The binder covers a surface of pyruvate synthase from a candidate division WS1 bacterium, formed by helices, strands and neighbouring loops. The target sequence may be a single domain of the enzyme. All structures and outcomes here come from computation, not measurement.

Target: MSDMVEVRWHGRGGQGAKTASYILAVAAAEQGWQVQAFPEYGAERRGAPMKSYVRMSHGPLRLRSAVQEPSVVVVLDGTLVAGEHVAAGVPADGLILLNGTEDPAALKQRLGLPDTVKVGVVDATTIATETIGRPIPNTPMLGALAKLGDIVSLQAAEAAVRKTLGTKLAPAVVEGNMQAIQRAYEEVKVA

The starting design is a 65-residue minibinder that meets the target with two helices and the loop between them.

Starting design: QEEDEEEQARLYALAEEIADIMFDEFIKEYFGDGILDLEQIEFSQDIYFEMVEELFYILEELYNR

Predicted complex (target, then binder):
């Protein structure tokens, strides 16, 4: 029970939260975690708020319930902050990662979060545009997560992207994703 | 030529949207509560990308009529 990590992804349809959550699960599994992934079904319209979840543990996963207390929350679209209660259930030692340009200390204060909660911010959309050629912020956020989340290494995240996408996309796009992950790892700011 | 590239990007995005809808229904039909373990995650991602590519091919052929 005590070794379980749960991650909640917030995004809008078309921003790749489901794919990124699956890639995170693959990365965690490469590091020896037992994993589950499950999107919030029915939120497929482009632009609509959606959630996706990853559960991981070093022991067997027999739990089949919803994620209520995520240790980590990843927010792909800052417009969700006001209406989606993105900090709900996050513990005092949790992590919130946001795709955006806001100063993380200002964001932490605006959300009323305890000092013990880490808040990371990185401009994943700009990174994705400049590296992958599409403004879809999902894979760069894996780099930010590797930096701050203490659950998967940068190497595991990169390997999972290659495993999941490497035969599906053009080699240049795969390499763009690698660059995006590395940039987000280097550029994420934390408070 | 830019208009053709923009239209292909729109067709690809449409393929992704359709695939997302079909994929959710597939997962619910085949995997019960929708909670996937590693093997199911990997299988489902292979299926998802195949759906996107097939839908894009179909949409591209329809566009070119």
């Amino acid at each position: 029970m005590s070794d379980m990590v749960e991650v909640r992804w917030h995004g809008r349809g078309g921003q790749g939260a489901k794919t990124a959550s699956y890639i995170l699960a693959v990365a965690a599994a490469e590091q020896g975690w037992q994993v589950q992934a499950f999107p919030e079904y029915g939120a497929e319209r482009r632009g609509a708020p959606m959630k996706s979840y990853v559960r991981m543990s070093h022991g067997p996963l027999r739990l089949r319930s919803a994620v209520q207390e995520p240790s980590v929350v990843v927010v792909l679209d800052g417009t969700l902050v006001a209406g989606e209660h993105v900090a709900a259930g996050v513990p005092a030692d949790g992590l919130i990662l946001l795709n955006g340009t806001e100063d993380p200390a200002a964001l932490k204060q605006r959300l009323g979060l305890p000092d013990t909660v880490k808040v990371g911010v990185v401009d994943a959309t700009t990174i994705a545009t400049e590296t992958i050629g599409r403004p879809i912020p999902n894979t760069p956020m894996l780099g930010a997560l590797a930096k701050l989340g203490d659950i998967v290494s940068l190497q595991a995240a990169e390997a999972a992207v290659r495993k999941t996408l490497g035969t599906k996309l053009a080699p240049a796009v795969v390499e763009g994703n690698m660059q995006a992950i590395q940039r987000a790892y280097e550029e994420v700011k934390v408070a | 030529q830019e208009e053709d590239e923009e239209e292909q990007a729109r067709l690809y995005a449409l393929a992704e949207e359709i695939a997302d809808i079909m994929f959710d229904e597939f997962i619910k039909e085949y995997f019960g509560d929708g909670i996937l373990d590693l093997e199911q995650i990997e299988f489902s991602q292979d299926i998802y990308f195949e759906m996107v590519e097939e839908l894009f091919y179909i949409l591209e052929e329809l566009y070119n009529r």

Each variant is built from, and compared with, the best design so far. Mutations are always in the binder.

## Variant 1

Changing Ile21 to Val, Asp46 to Glu and Phe49 to Leu leaves predicted affinity about level. In the first helix, Val21 only grazes target Glu44, against which isoleucine rested. In the second, Glu46 lacks the aspartate's salt bridge to target Lys168, and Leu49 keeps the phenylalanine's contact with that lysine but not with target Leu165. These losses appear tolerable, but the mutations are not kept.

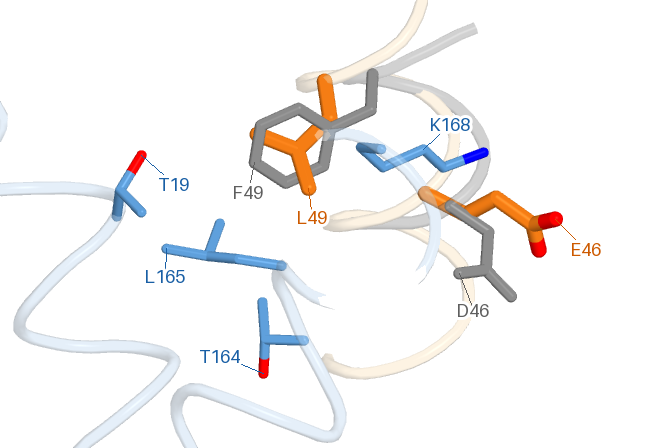
Phe49 to Leu and Asp46 to Glu near target Thr164, Leu165 and Lys168, with old side chains gray, new ones orange and target residues blue. Only one of the repeated predictions is pictured each time, with dashes for its possible hydrogen bonds; the description keeps to bonds found in a majority of the models.

## Variant 2

Lys28 to Met, in the first helix, is predicted to be harmless. Both side chains lie against target Tyr41, suggesting that the contact depends on a flexible carbon chain more than on charge. Lys28 stays.

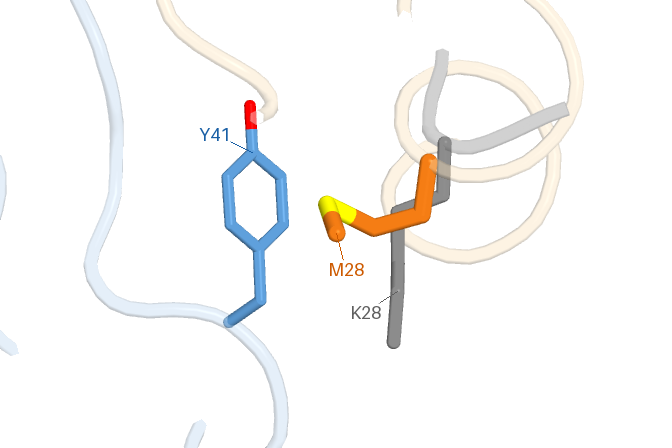
Lys28 to Met beside target Tyr41.

## Variant 3

With Val52 to Ile, in the second helix, computed binding goes up. Neither side chain touches the target consistently, so direct contact does not explain the gain. Elsewhere, binder Glu16, Glu17 and Phe23 come to rest against target Gly14, Gly13 and Lys18, respectively, while Glu16 loses its salt bridge to target Arg134. The extra methylene may alter how the helices sit together. Ile52 is carried forward.

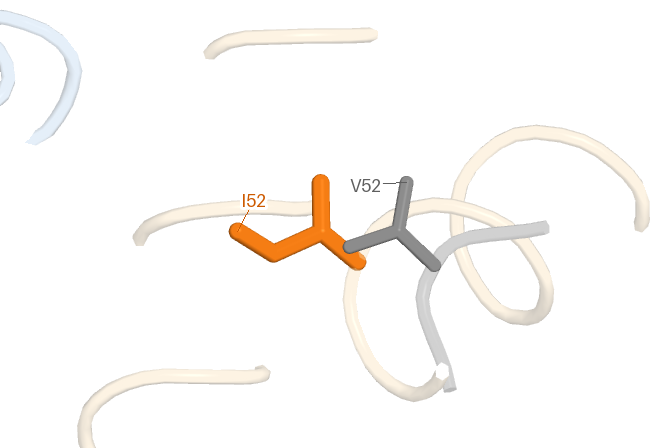
Val52 to Ile, with no target residue close enough to be drawn.

## Variant 4

When Glu16 to Ile is paired with Ile27 to Val, both in the first helix, predicted affinity rises. Ile16 lies against target Gly14 as the glutamate did, and position 27 only brushes target Tyr41 before and after. Binder Glu17 gains a hydrogen bond to the backbone of target Gly47, and Phe49 reaches target Thr19. A nonpolar side chain may suit the glycine-rich loop better than a charge, though the two mutations cannot be separated. Both are kept.

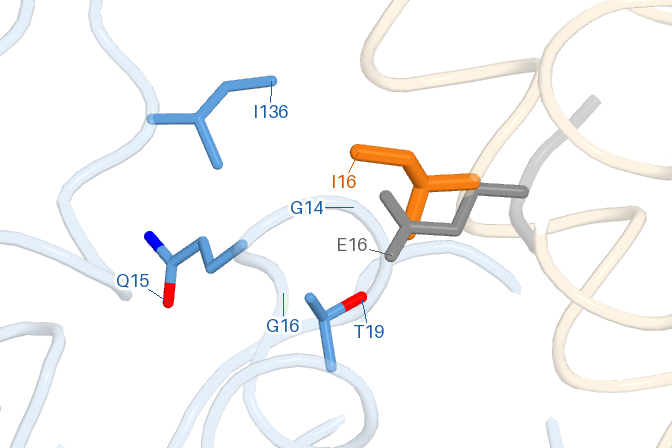
Glu16 to Ile near target Gly14, Gly16 and Ile136.

## Variant 5

Ile16 to Ser together with Glu50 to Val is expected to give a weaker binder. The small serine hardly reaches target Gly14, and Val50, in the second helix, cannot make the glutamate's salt bridge to target Lys168. Binder Phe49 also loses contact with target Thr19 and Thr164. Either mutation could be responsible, and neither is kept.

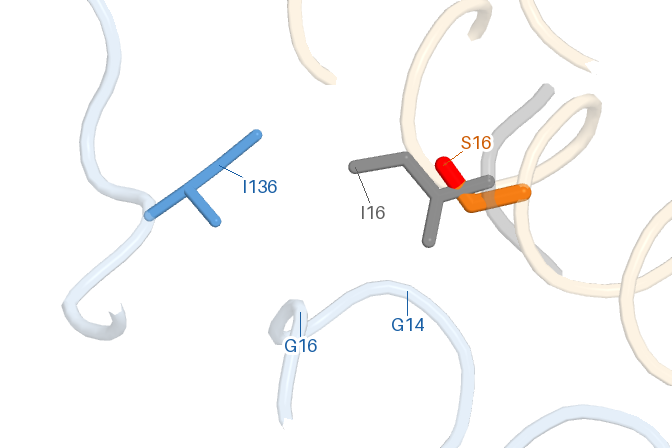
Ile16 to Ser near target Gly14 and Ile136.

## Variant 6

Ala13 to Ile, in the first helix, makes little difference to computed binding. Alanine touches only target Gly14, whereas isoleucine also reaches Pro135 and Ile136 in a second target loop. This chemically well-matched contact brings no clear gain by itself, and the best design so far stands.

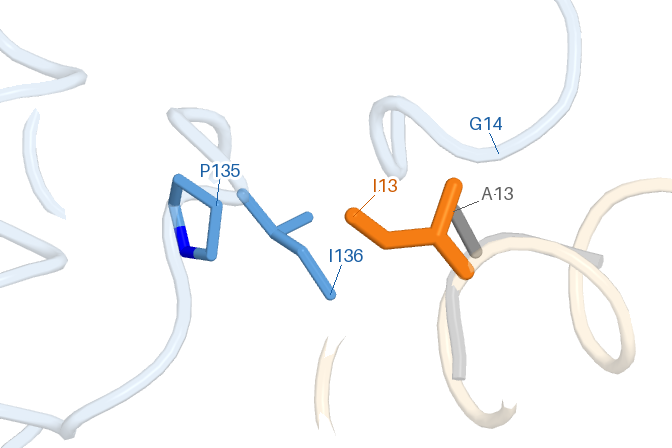
Ala13 to Ile beside target Gly14, Pro135 and Ile136.

## Variant 7

Combining Ile16 to Ser, Gln45 to Lys, Tyr48 to Trp and Glu53 to Arg makes predicted affinity fall sharply. The binder can no longer be placed reliably, so its new contacts are unknown. Previously, Ile16 covered target Gly14, Tyr48 lay against target Lys18, Thr19 and Tyr22, and Gln45 and Glu53 made only glancing contacts. A bulkier ring or added positive charge near the target's lysines might be at fault. The variant is discarded.

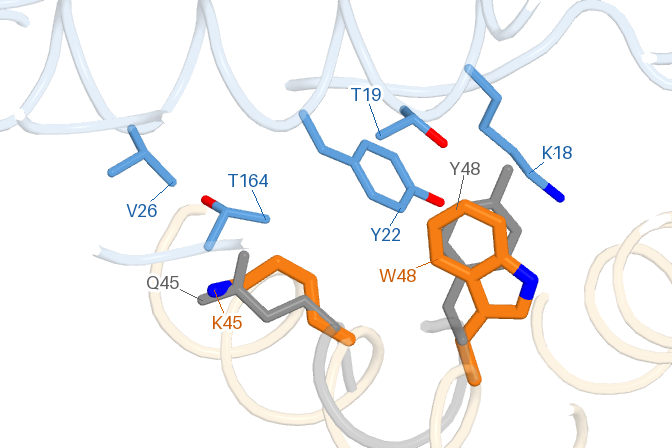
Tyr48 to Trp and Gln45 to Lys near target Lys18, Thr19, Tyr22 and Thr164.

## Variant 8

Predicted affinity holds steady with Phe26 to Tyr. Neither ring at this first-helix position makes lasting contact with the target, so the added hydroxyl presumably has little to offer the interface. Phe26 stays.

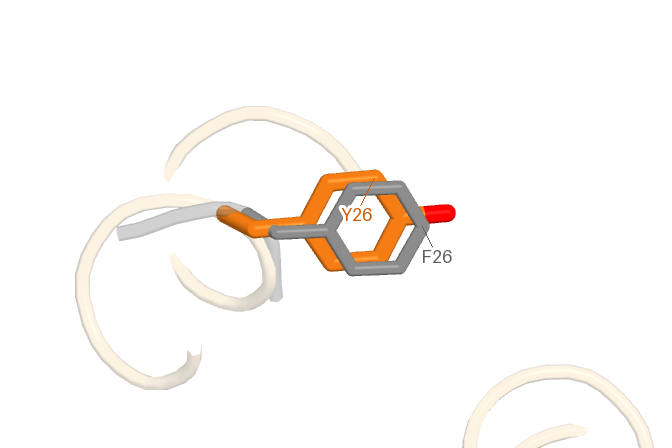
Phe26 to Tyr, with no target residue near enough to show.

## Variant 9

The set of Ala13 to Ile, Leu14 to Glu, Glu17 to Gln and Phe49 to Glu is predicted to be helpful. Ile13 again reaches target Pro135 and Ile136, while position 14 loses its faint contact with target Arg46. Gln17 gives up a salt bridge to that arginine and a hydrogen bond to target Gly47, and bonds instead to the backbone of target Gly13. Glu49 hydrogen-bonds to target Thr19, which phenylalanine could not do, and lies against target Leu165 and Lys168.

Since Ile13 alone was neutral, the gain probably involves the other mutations, perhaps through the new hydrogen bonds. All four are carried forward.

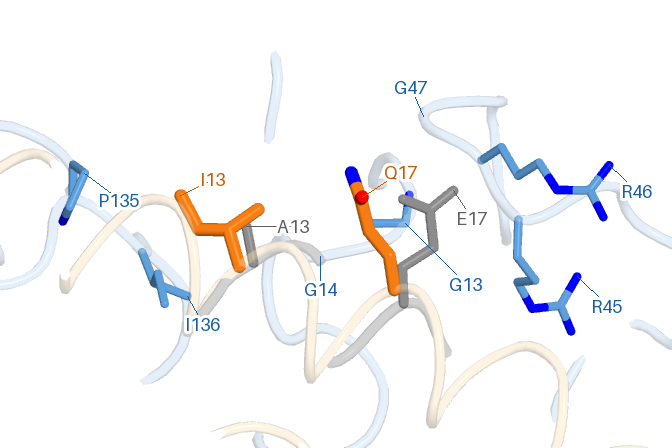
Glu17 to Gln and Ala13 to Ile near target Gly13, Gly14, Arg46, Pro135 and Ile136.

## Variant 10

With Phe23 to Leu, Asp37 to Pro, Leu38 to Val and Glu49 to Leu, computed binding goes down steeply. No dependable bound arrangement emerges. Phe23 had covered target Lys18 and Tyr22, and Leu38 target Ala29 and Val35, so smaller side chains may leave gaps. Proline could distort the connecting loop, and Leu49 cannot hydrogen-bond to target Thr19, although leucine was tolerated there in variant 1. The cause is unresolved, and none is kept.

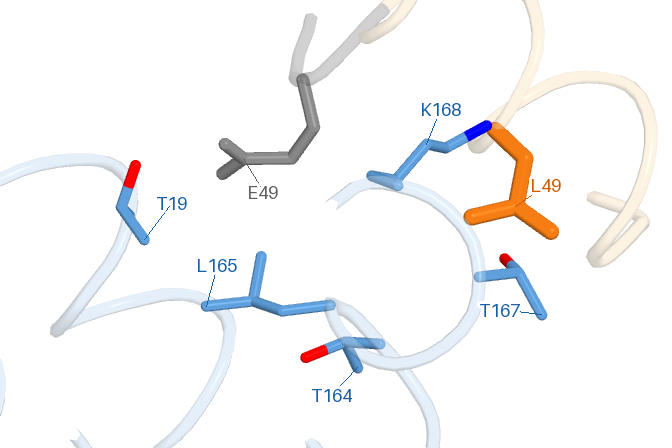
Glu49 to Leu, laid onto the earlier design's pose, near target Thr19, Leu165 and Lys168.

## Variant 11

Gln45 to Leu and Leu55 to Asn, both in the second helix, are together predicted to be harmless. Leu45 meets target Tyr22 and Thr164 just as glutamine did, suggesting that the amide is dispensable. Position 55 has no regular target contact in either form. The pair is not adopted.

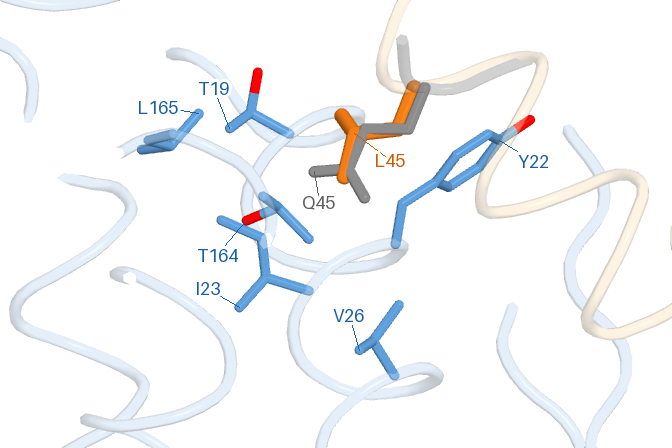
Gln45 to Leu near target Thr19, Tyr22 and Thr164.

## Variant 12

Introducing Ile35 to Gln, Leu38 to Gln, Tyr48 to Gln and Glu50 to Lys yields what is expected to be a much weaker binder. Its position on the target is uncertain. The glutamines replace side chains that covered target Phe38, Val35 and Thr19, respectively, and Lys50 puts a like charge where glutamate paired with target Lys168. Lost packing and repulsion are both plausible causes. The variant is dropped.

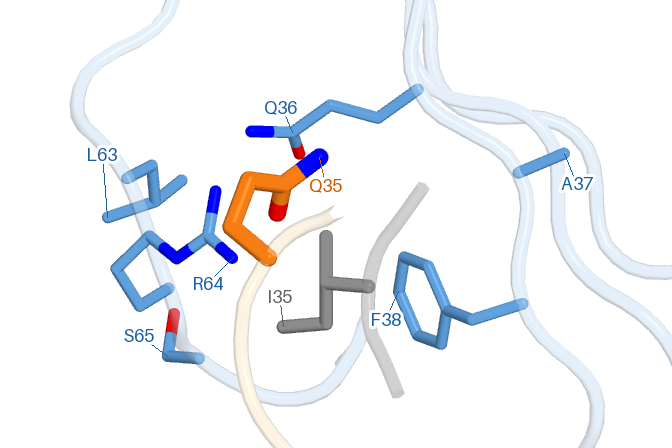
Ile35 to Gln, laid onto the earlier design's pose, near target Gln36, Phe38 and Arg64.

## Variant 13

Predicted affinity rises with Phe31 to Ser, Gln45 to Leu and Arg65 to Gln. Leu45 now touches target Thr19 as well as Tyr22 and Thr164. Ser31, late in the first helix, brushes target Tyr41, with which phenylalanine had no steady contact, and the terminal position 65 stays clear of the target. Leu45 may fill its site better, but it brought no gain alongside Asn55 in variant 11, so it cannot take sole credit. All three are carried forward.

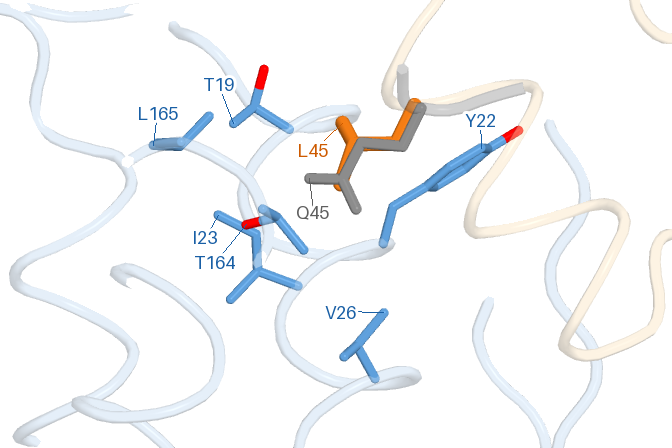
Gln45 to Leu among target Thr19, Tyr22, Val26 and Thr164.

## Variant 14

Gln17 to Phe is predicted to be harmful. Glutamine lies against target Gly13 and Arg46, and the ring extends this contact to target Ala43, Glu44 and Arg45, while binder Leu45 loses target Thr19. These polar loops, with their exposed backbone, may prefer a side chain able to hydrogen-bond, as both glutamate and glutamine can. Gln17 stays.

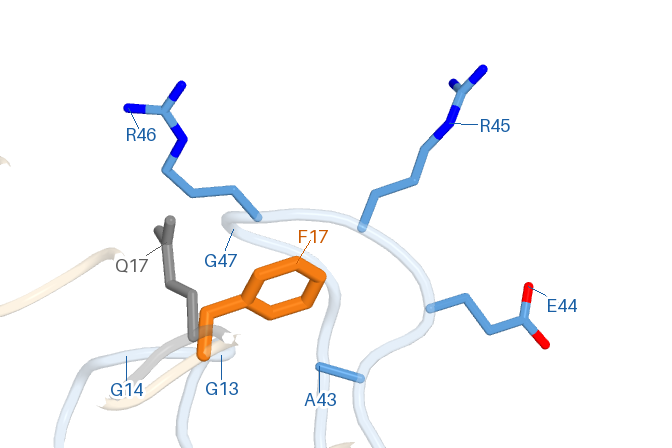
Gln17 to Phe near target Gly13, Glu44, Arg45 and Arg46.

## Variant 15

Computed binding goes down markedly with Ile35 to Gln and Ile41 to Leu. In the connecting loop, Gln35 hydrogen-bonds to target Gln36 but loses the isoleucine's contact with target Phe38 and its backbone hydrogen bond to target Arg64. In the second helix, Leu41 keeps target Tyr22, Ala25 and Ala37 but loses Val35 and Gln36. Both mutations loosen the fit against the target's strand, which probably outweighs the new bond. Neither is kept.

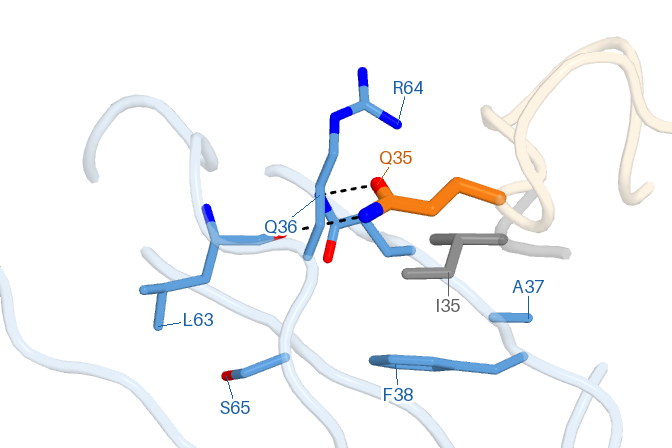
Ile35 to Gln beside target Gln36, Phe38 and Arg64.

## Variant 16

After Leu36 to Phe and Leu45 to Lys, predicted affinity falls by a wide margin. Phe36, in the connecting loop, preserves the contact with target Tyr22 and the backbone hydrogen bond to target Ala37. Lys45 trades target Thr19 for Val26, bringing a charge into largely nonpolar surroundings. That may be costly, which would also fit variant 7, but the larger ring at 36 could contribute. Both are rejected.

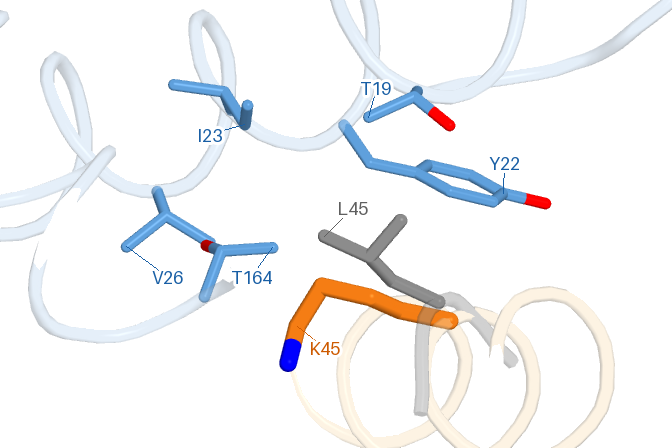
Leu45 to Lys near target Thr19, Tyr22, Val26 and Thr164.

## What the target wants from a binder

The best design overall is variant 13, which also carries the mutations of variants 3, 4 and 9. Its interface is confidently modelled, and it is expected to be a much stronger binder than the starting design.

Final design: QEEDEEEQARLYIEAIQIADIMFDEFVKEYSGDGILDLEQIEFSLDIYEEMIEELFYILEELYNQ

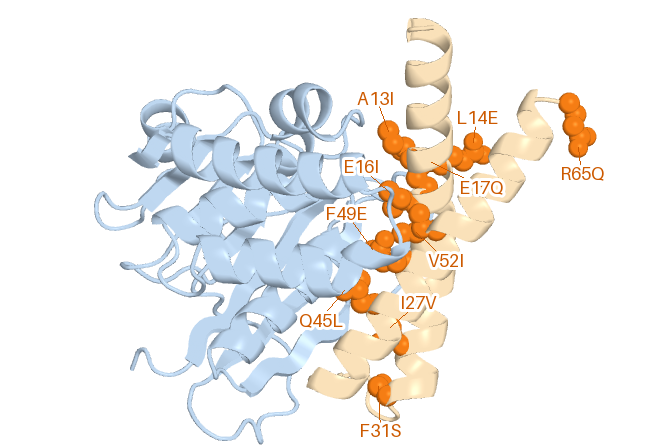
The whole final complex, with the target pale blue, the binder pale orange and side chains that differ from the start as orange spheres.

The predictions favor a nonpolar centre. Binder Phe23, Leu36, Ile41 and Leu45 surround target Tyr22, Ile35 and Leu38 cover target Phe38 and Val35, and Tyr48 lies against target Lys18 and Thr19. The binder's loop adds backbone hydrogen bonds to target Ala37, Tyr41 and Arg64. At the target's glycine-rich loop, the favored design uses isoleucines at 13 and 16 beside polar Gln17 and Asp20. Behind the interface, Ile52 is preferred to valine.

Acidic binder residues match the basic rim: Asp24 pairs with target Lys18, Asp33 with Arg64, Glu42 with Lys163, and Asp46 and Glu50 with Lys168. Binder Glu49 adds a hydrogen bond to target Thr19.

The predictions argue against phenylalanine at binder position 17. They also disfavor serine at 16, glutamine at 35, lysine at 45 and loss of the acid at 50, though these appear only in combination with other mutations. Additional contacts alone do not ensure higher predicted affinity.